The target was a DUF2509 domain-containing protein from Pantoea. Its binding site centred on an exposed β-strand, flanked by helical residues and loops, one of them rich in proline and glycine. The binder was a nanobody, numbered here sequentially along its chain, as is the target, rather than by an antibody scheme. All structures and effects on binding were computed, not measured.

Target sequence: MKQAGNSTLGMVLLVLLMGGLTLHATRTRLAQGMVLVADEQQHHQDFWLAAGALQWGKVQHWPQTPGWQCQWWVTEQWRSCLLRMEDDRGLLQGSGTGRELALWHWVSLQGNQIRFRAHGWIDYCPLADAALCQAAARIQPGGNPGSDAAAGDEY

Starting nanobody: EVQLVESGGGLVQPGRSLTLSCAASGFTLSGNLMGWYRQAPGKQRELVAAISDVGALYADSVKGRFTISRDNAKNSIYLQMNSLRPEDTALYYCAKSSSHIVSNLDDGNFDYWGQGTQVTVSS

Predicted starting complex, target first:
């Protein structure tokens, strides 16, 4: 009685098929794991950008203009924004330029300079008016809004 | 003596492209932040784009349409403006800063300015 070569070929094809399915599944799981690692690395980088921008904003000169004002250090990709409030208080925001993650710190206002308040570090916008928090995010790099006469006197 | 001379402005139709040039003299581009500002009638002067040795910053209104570049051999910067819109109509200025800092309140960190070149986008 002849053993059909089809049984051996069938076993080889089964092994190859199972090997191919296993390899495909392994590649898919590896790709998913690499996405998770990349997302964690981006969040870590965004946190360090925000922290750097916050420390940089602490030492900047800030004009005594009401509302939100922002500065960008282009080379470091830092964005720092200040809101001047009553009673010589302010809120400083730091973030990477174009990044969503931000850090905040309560500050004391001393003319054009600011100082960190003790225990003032915050990882969320602490303002009761959410629209005021969102107004900082809409500020664009550029000149002073509403200064039409001054804008026309460029020397 | 620092001088900045803009050129390349003109009248164009919406959707078309235009390239602005700024020839710099009296300093080298390395170590400086260079920028393009624009001022529309009745509006304040606003940043369009800035470029340093290591990167660029764009206003959100032009991101994806405009590209700032520099040519150290010609000591010049350029603004490639694609997909032009009527709201891009403005007087465009070239400017220089040693501080590498941009502010939304004013342009006081830029210490040297050109005379400007007019861009008009009309349909």
């Amino acid at each position: 009685m002849k053993q059909a070569g089809n049984s051996t070929l069938g076993m080889v094809l089964l092994v190859l098929l199972m090997g191919g399915l296993t390899l495909h599944a392994t590649r898919t799981r590896l790709a998913q794991g690499m996405v998770l690692v990349a997302d964690e690395q981006q969040h870590h980088q965004d946190f360090w950008l925000a922290a750097g921008a916050l420390q940089w904003g602490k030492v900047q000169h800030w004009p005594q203009t009401p509302g939100w004002q922002c500065q960008w250090w282009v080379t470091e990709q830092w964005r720092s924004c200040l809101l001047r409030m009553e009673d010589d208080r302010g809120l400083l925001q730091g973030s990477g330029t174009g990044r969503e993650l931000a850090l905040w710190h309560w500050v004391s206002l001393q003319g054009n300079q600011i100082r960190f308040r003790a225990h003032g570090w915050i990882d969320y916008c602490p303002l009761a008016d959410a629209a005021l928090c969102q107004a900082a995010a809409r500020i664009q790099p550029g000149g002073n809004p509403g200064s039409d006469a001054a804008a026309g006197d460029e020397y | 003596e620092v001088q900045l001379v803009e050129s390349g402005g003109g009248l164009v139709q919406p959707g078309r492209s235009l390239t602005l040039s700024c020839a710099a003299s009296g300093f080298t581009l390395s170590g400086n932040l260079m920028g393009w500002y624009r001022q529309a009638p009745g509006k304040q002067r606003e940043l369009v784009a800035a470029i340093s040795d290591v990167g660029a910053l764009y206003a959100d209104s032009v991101k994806g349409r405009f590209t700032i570049s520099r040519d150290n051999a010609k000591n010049s910067i350029y603004l490639q403006m694609n997909s032009l819109r009527p709201e891009d109509t403005a007087l465009y200025y070239c400017a220089k800063s040693s501080s590498h800092i941009v502010s939304n309140l004013d342009d006081g960190n830029f210490d040297y300015w050109g005379q400007g070149t007019q861009v008009t986008v009309s349909s």

In the starting model, the binder's CDR3 paired with the target strand, its H100, V102 and N104 making backbone hydrogen bonds to target V74, W72 and C70, respectively. Binder L57 in CDR2 rested against target W72, V74 and P141, and binder D60 in the framework hydrogen-bonded to target Q140.

The first step was L105F in CDR3. In silico, the variant's affinity was on par with the running best, so the starting design stayed. The leucine had touched target P63, T65 and Q69, whereas the larger ring gave up T65 and reached W62 and Q71. The pose also shifted, and binder V102 lost its packing against target W72 and P141, which may have offset any gain.

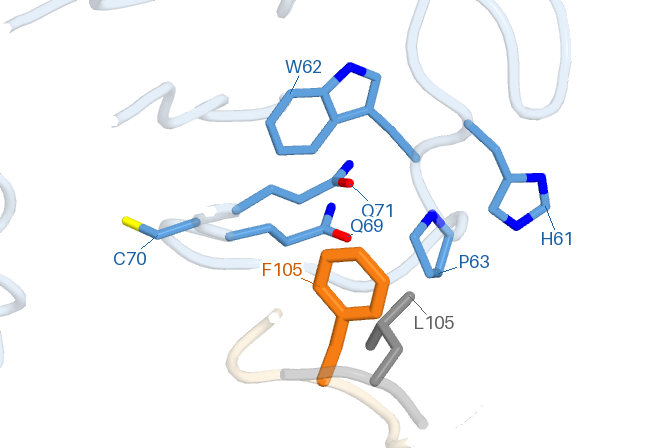
L105F near target W62, P63, Q69 and Q71, with the old binder laid onto the new pose, the old side chain in gray, the new one in orange and target residues in blue. The close-ups each come from a single predicted structure, whose polar contacts are dashed; some don't hold up in repeat predictions, and the text doesn't count them.

The binder with Y58R in CDR2 and D107E in CDR3 was predicted to bind far less avidly than the running best. Binder Y58 had only grazed target P141, and binder D107 had no consistent partner, yet the variant could not be placed reliably on the target. The contacts did not explain so large a loss.

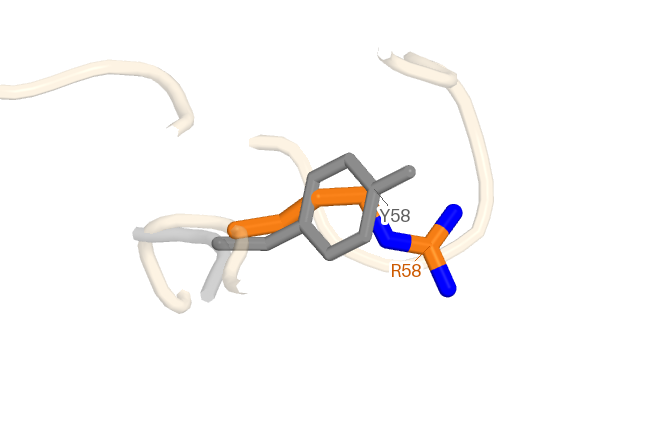
Y58R, laid onto the earlier design's pose, with no target residue close enough to draw.

Under N104K and D106T, both in CDR3, computed affinity went down sharply, and no dependable pose emerged. Binder N104 had hydrogen-bonded to the backbone of target C70 and nestled against W72 and I139, while binder D106 had skimmed target G142 to N144. A long, charged lysine may have suited that partly hydrophobic niche poorly, but neither substitution was tested alone.

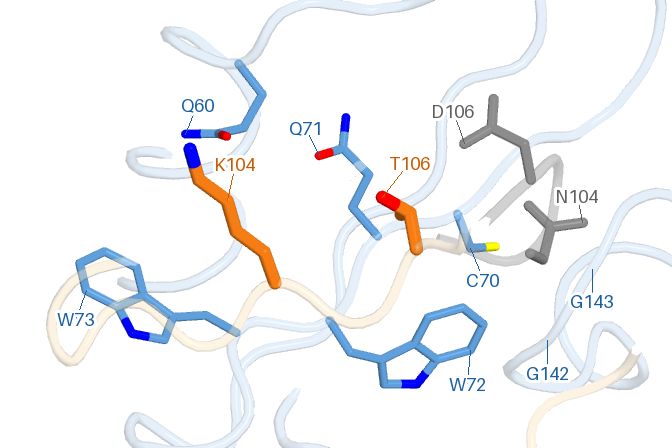
N104K and D106T, laid onto the earlier design's pose, near target C70, W72, G142 and G143.

Introducing A56T in CDR2 gave an improvement in predicted binding, and this variant became the running best. The alanine had only brushed target V74, whereas the threonine residue made a hydrogen bond through its backbone to target Q77. Since the bond did not use the new hydroxyl, the β-branched side chain probably helped indirectly, by favoring a loop shape that presented the backbone to the target.

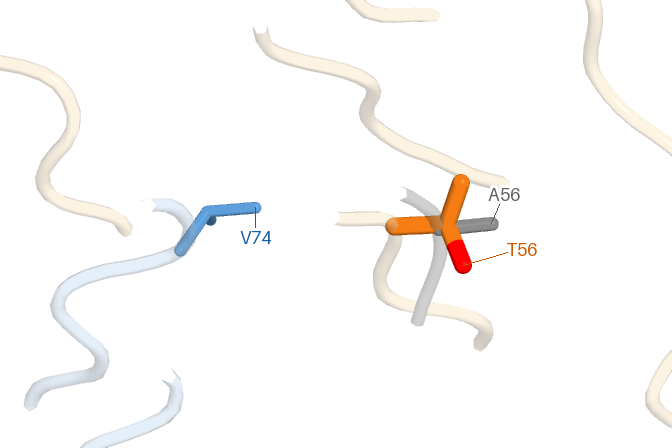
A56T beside target V74.

The next step paired L57I in CDR2 with V102I in CDR3, and in silico affinity declined steeply relative to the running best. Both positions kept their partners, with binder I57 adding target T97 and binder I102 adding target V74. However, the bond from binder T56 to target Q77 disappeared. Even conservative substitutions change shape, and these two, pressing on the same hydrophobic patch, may have nudged CDR2 out of position.

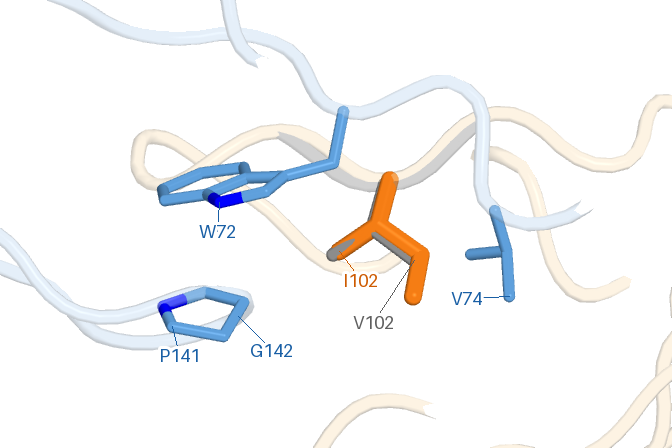
V102I among target W72, V74, P141 and G142.

The binder with S52D in CDR2 and L105F in CDR3 was expected to bind far more avidly than the running best, and both substitutions were carried forward with A56T. Binder S52 had already touched and hydrogen-bonded to target T75. The aspartate kept those interactions, added a bond to the T75 backbone and lay against target V74. A carboxylate can accept hydrogen bonds from a hydroxyl and a backbone NH at once, which plausibly suited this threonine.

Binder F105 again spread across target W62, P63, Q69 and Q71. Nearby, binder I101 gained contact with target W73 and binder S103 with target Q71, though binder V102 lost its packing on target W72. Because L105F alone had made little difference to the starting design, the gain may have come from the aspartate or from the substitutions acting together.

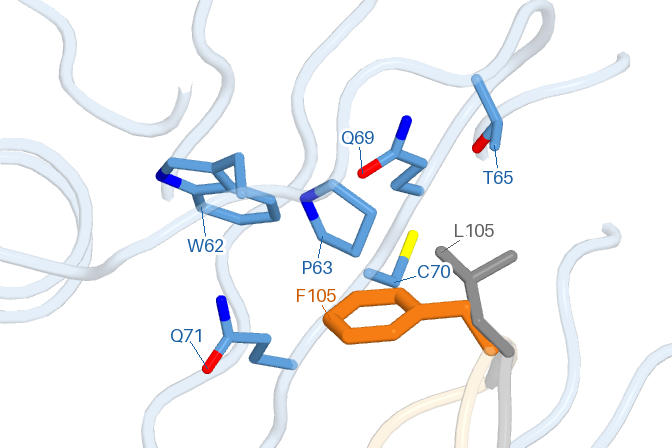
L105F among target W62, P63, T65, Q69 and Q71.

Under T56Y in CDR2 and H100F in CDR3, predicted affinity fell far below the new running best, and the binder's placement became uncertain. Both original residues had bonded through their backbones, T56 to target Q77 and H100 to target V74. The new residues could in principle do the same, so the tyrosine's bulk or the loss of histidine's polar ring may have unsettled the loops.

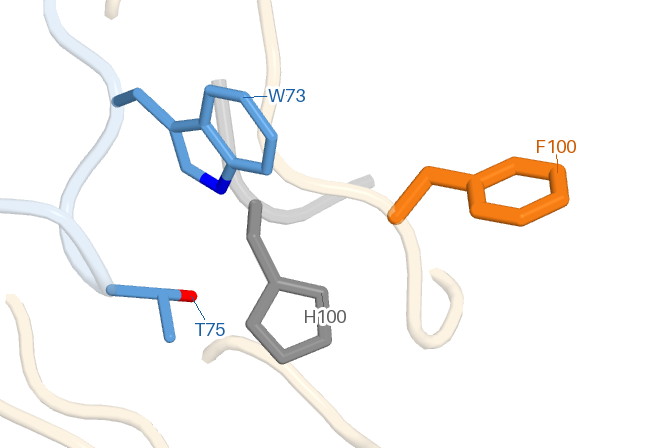
H100F, laid onto the earlier design's pose, near target W73 and T75.

Introducing G55K in CDR2 brought a large decline in modelled binding and left no trustworthy pose. The glycine had made only glancing contact with target V74 and Q77. Glycine fits tight spaces and adopts backbone angles that other residues resist, so this position may have needed its small size or its flexibility.

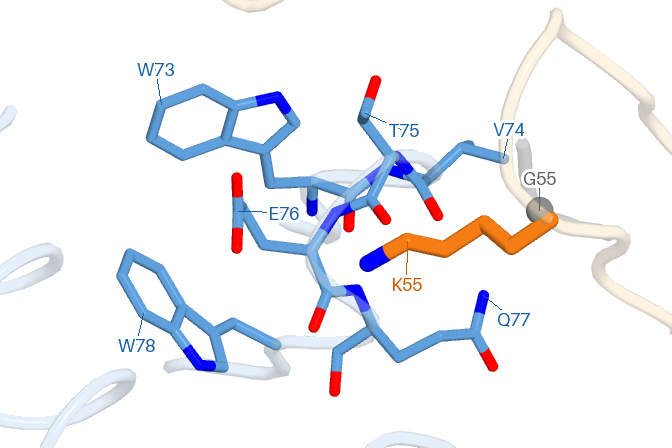
G55K, laid onto the earlier design's pose, near target V74, T75, E76 and Q77.

With G55R in CDR2 and S103I in CDR3, affinity in silico dropped far below the running best. The arginine found no lasting partner. Binder S103 had lain against target Q71 and shared a backbone hydrogen bond with target G142, but the isoleucine merely grazed target W72. The pose moved, separating binder T56, I101 and F105 from target Q77, W73 and W62, respectively. This fitted a need for glycine at binder position 55, although the isoleucine could also have contributed.

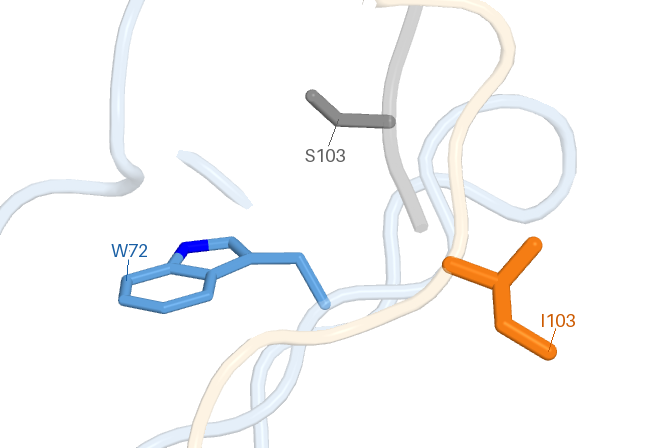
S103I near target W72, with the old binder laid onto the new pose.

The binder with N104P was predicted to bind far less avidly than the running best, and it settled into no clear position on the target. The asparagine had bonded to target C70 through both backbone and side chain. Proline has no backbone NH to donate and restricts the chain's geometry, so it probably broke the strand pairing.

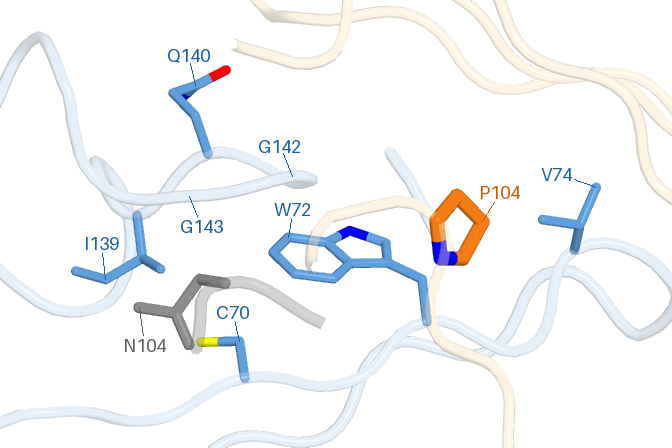
N104P, laid onto the earlier design's pose, near target C70, W72 and I139.

Under N104G, computed affinity held roughly steady, and the running best kept its asparagine. Glycine lost the side-chain bond to target C70 and the packing against target W72 and I139. Binder S103 and F105 also lost touch with target Q71 and W62, respectively. The backbone bond to target C70 survived, however. Set beside the proline result, this suggested that the main chain mattered more here than the side chain.

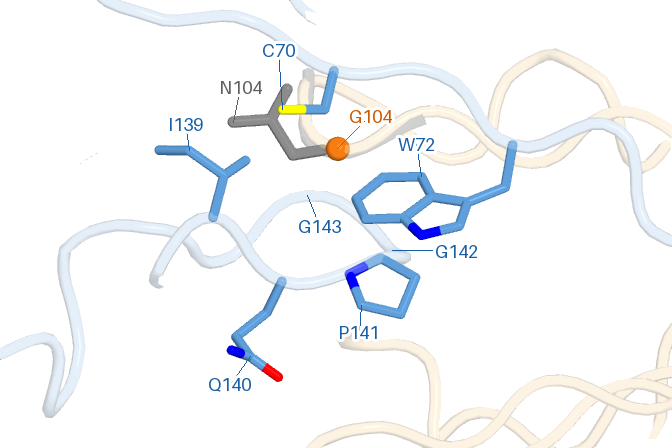
N104G near target C70, W72 and I139.

Introducing T56L and L57K in CDR2 produced a severe decline in predicted binding, with no reliable pose. Binder T56 had bonded to target Q77, and binder L57 had covered target W72, V74 and P141. Placing a charge on that nonpolar surface was a likely cost, though its effect could not be separated from the loss of the threonine.

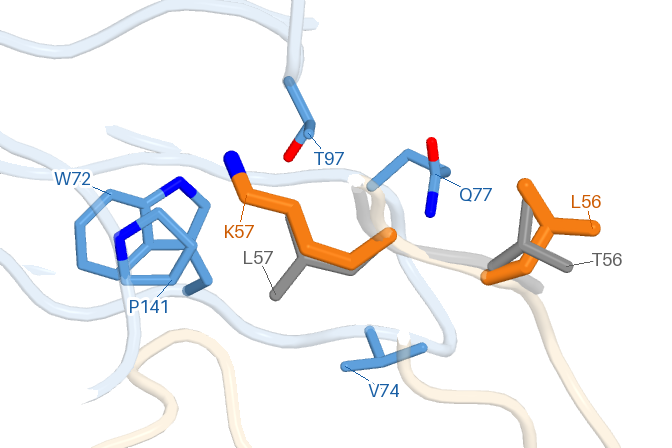
T56L and L57K, laid onto the earlier design's pose, near target W72, V74, Q77, T97 and P141.

For A59W, at the end of CDR2, affinity in silico was about level with the running best, and the substitution was not kept. The alanine had scarcely reached target Q140 and P141, while the tryptophan lay against both. There seemed to be room for a large ring, but the added contact brought no evident benefit.

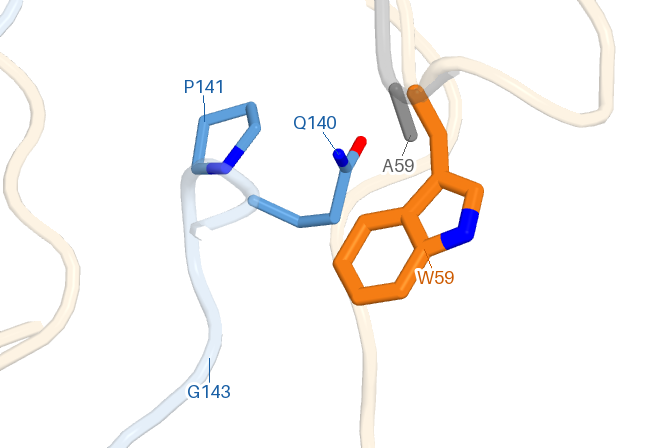
A59W beside target Q140, P141 and G143.

The binder with L57Y was expected to bind less avidly than the running best. Tyrosine kept target W72 and P141, reached T97 and hydrogen-bonded to Q140, but it lost V74. Elsewhere, binder Y37 met target G142, binder V102 regained its packing on target W72, and binder N104 bonded to the backbone of target W68. These additions did not compensate, perhaps because leucine fitted the hydrophobic patch better than a flat ring with a polar tip.

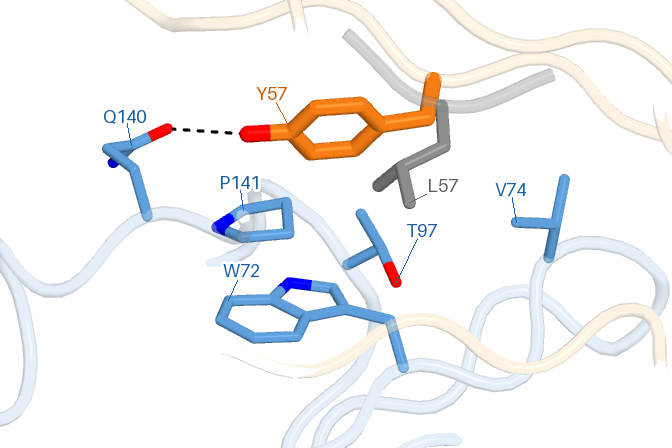
L57Y among target W72, V74, T97, Q140 and P141.

Under D52Y in CDR2 and S103G in CDR3, modelled affinity went down greatly, and the complex had no well-defined arrangement. Tyrosine removed the compact carboxylate that had bonded to target T75. Glycine removed the side chain next to target Q71 and may have loosened the backbone that bonded to target G142. Either change could have caused the loss.

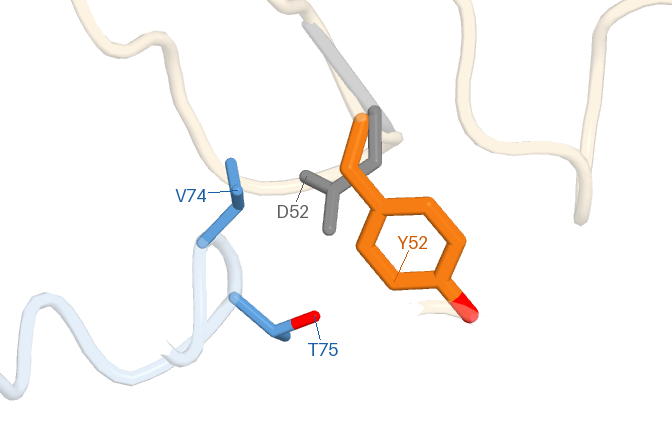
D52Y, laid onto the earlier design's pose, near target V74 and T75.

Introducing V54S in CDR2 and V102W in CDR3 led to a large drop in predicted binding. The serine retained little of the valine's contact with target T75. The tryptophan kept the backbone bond to target W72 and leaned on that residue instead of target P141. The pose changed, and although binder N104 gained packing on target C70, the bonds from binder D52 and T56 to target T75 and Q77 were lost. The bulky ring may have levered CDR2 away, or the serine may have weakened its hold.

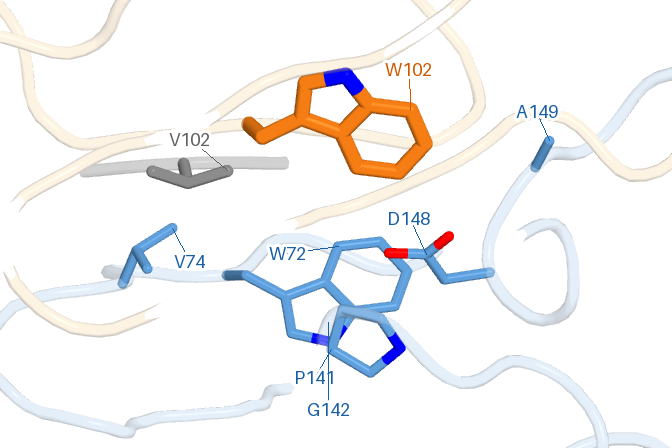
V102W near target W72, V74, P141 and G142.

With L33I in CDR1 and F105H in CDR3, affinity in silico declined markedly relative to the running best. The isoleucine still touched target V74, but the histidine kept only target P63, losing W62, Q69 and Q71. Binder I101 and S103 also parted from target W73 and Q71, while binder Y37 picked up target G142. The contacts pointed toward the smaller, more polar ring as the cause, though this step did not isolate it.

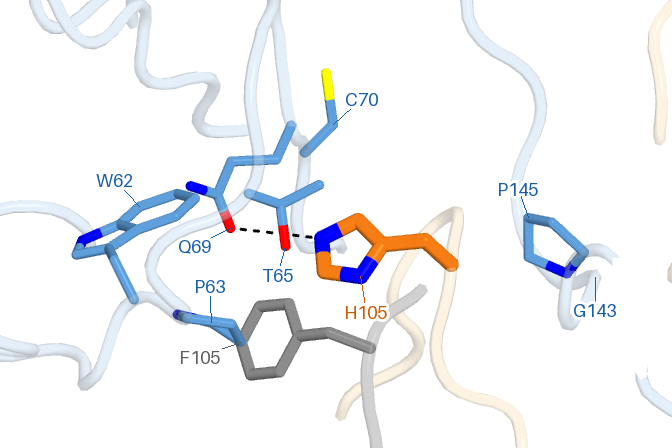
F105H near target W62, P63, T65 and Q69.

The best design overall carried S52D, A56T and L105F. It was predicted to bind far better than the starting nanobody, and its interface was modelled with confidence.

Final nanobody: EVQLVESGGGLVQPGRSLTLSCAASGFTLSGNLMGWYRQAPGKQRELVAAIDDVGTLYADSVKGRFTISRDNAKNSIYLQMNSLRPEDTALYYCAKSSSHIVSNFDDGNFDYWGQGTQVTVSS

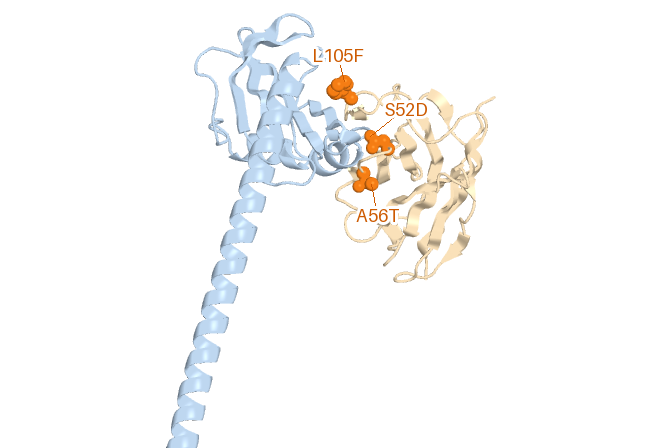
The whole final complex, with the target in pale blue, the binder in pale orange and the side chains changed by S52D, A56T and L105F as orange spheres.

Taken together, the predictions favored a binder whose CDR3 backbone paired with the target strand, with positions 100, 102 and 104 bonding to target V74, W72 and C70, and position 103 to target G142. On that scaffold they favored a compact valine at binder position 102, asparagine or glycine at 104, and phenylalanine at 105 against target W62, P63, Q69 and Q71. In CDR2 they favored aspartate at 52 facing target T75, glycine at 55, threonine at 56 with its backbone toward target Q77, and leucine at 57 over target W72, V74 and P141.

The clearest things to avoid in the binder were proline at 104, lysine at 55 and, less severely, tyrosine at 57. Paired substitutions also cautioned against a charge at 57, extra bulk at 52 or 102, and histidine at 105. Extra contacts alone were a poor guide, and the designs with the best predicted binding preserved both the CDR3 strand pairing and the CDR2 hydrogen bonds.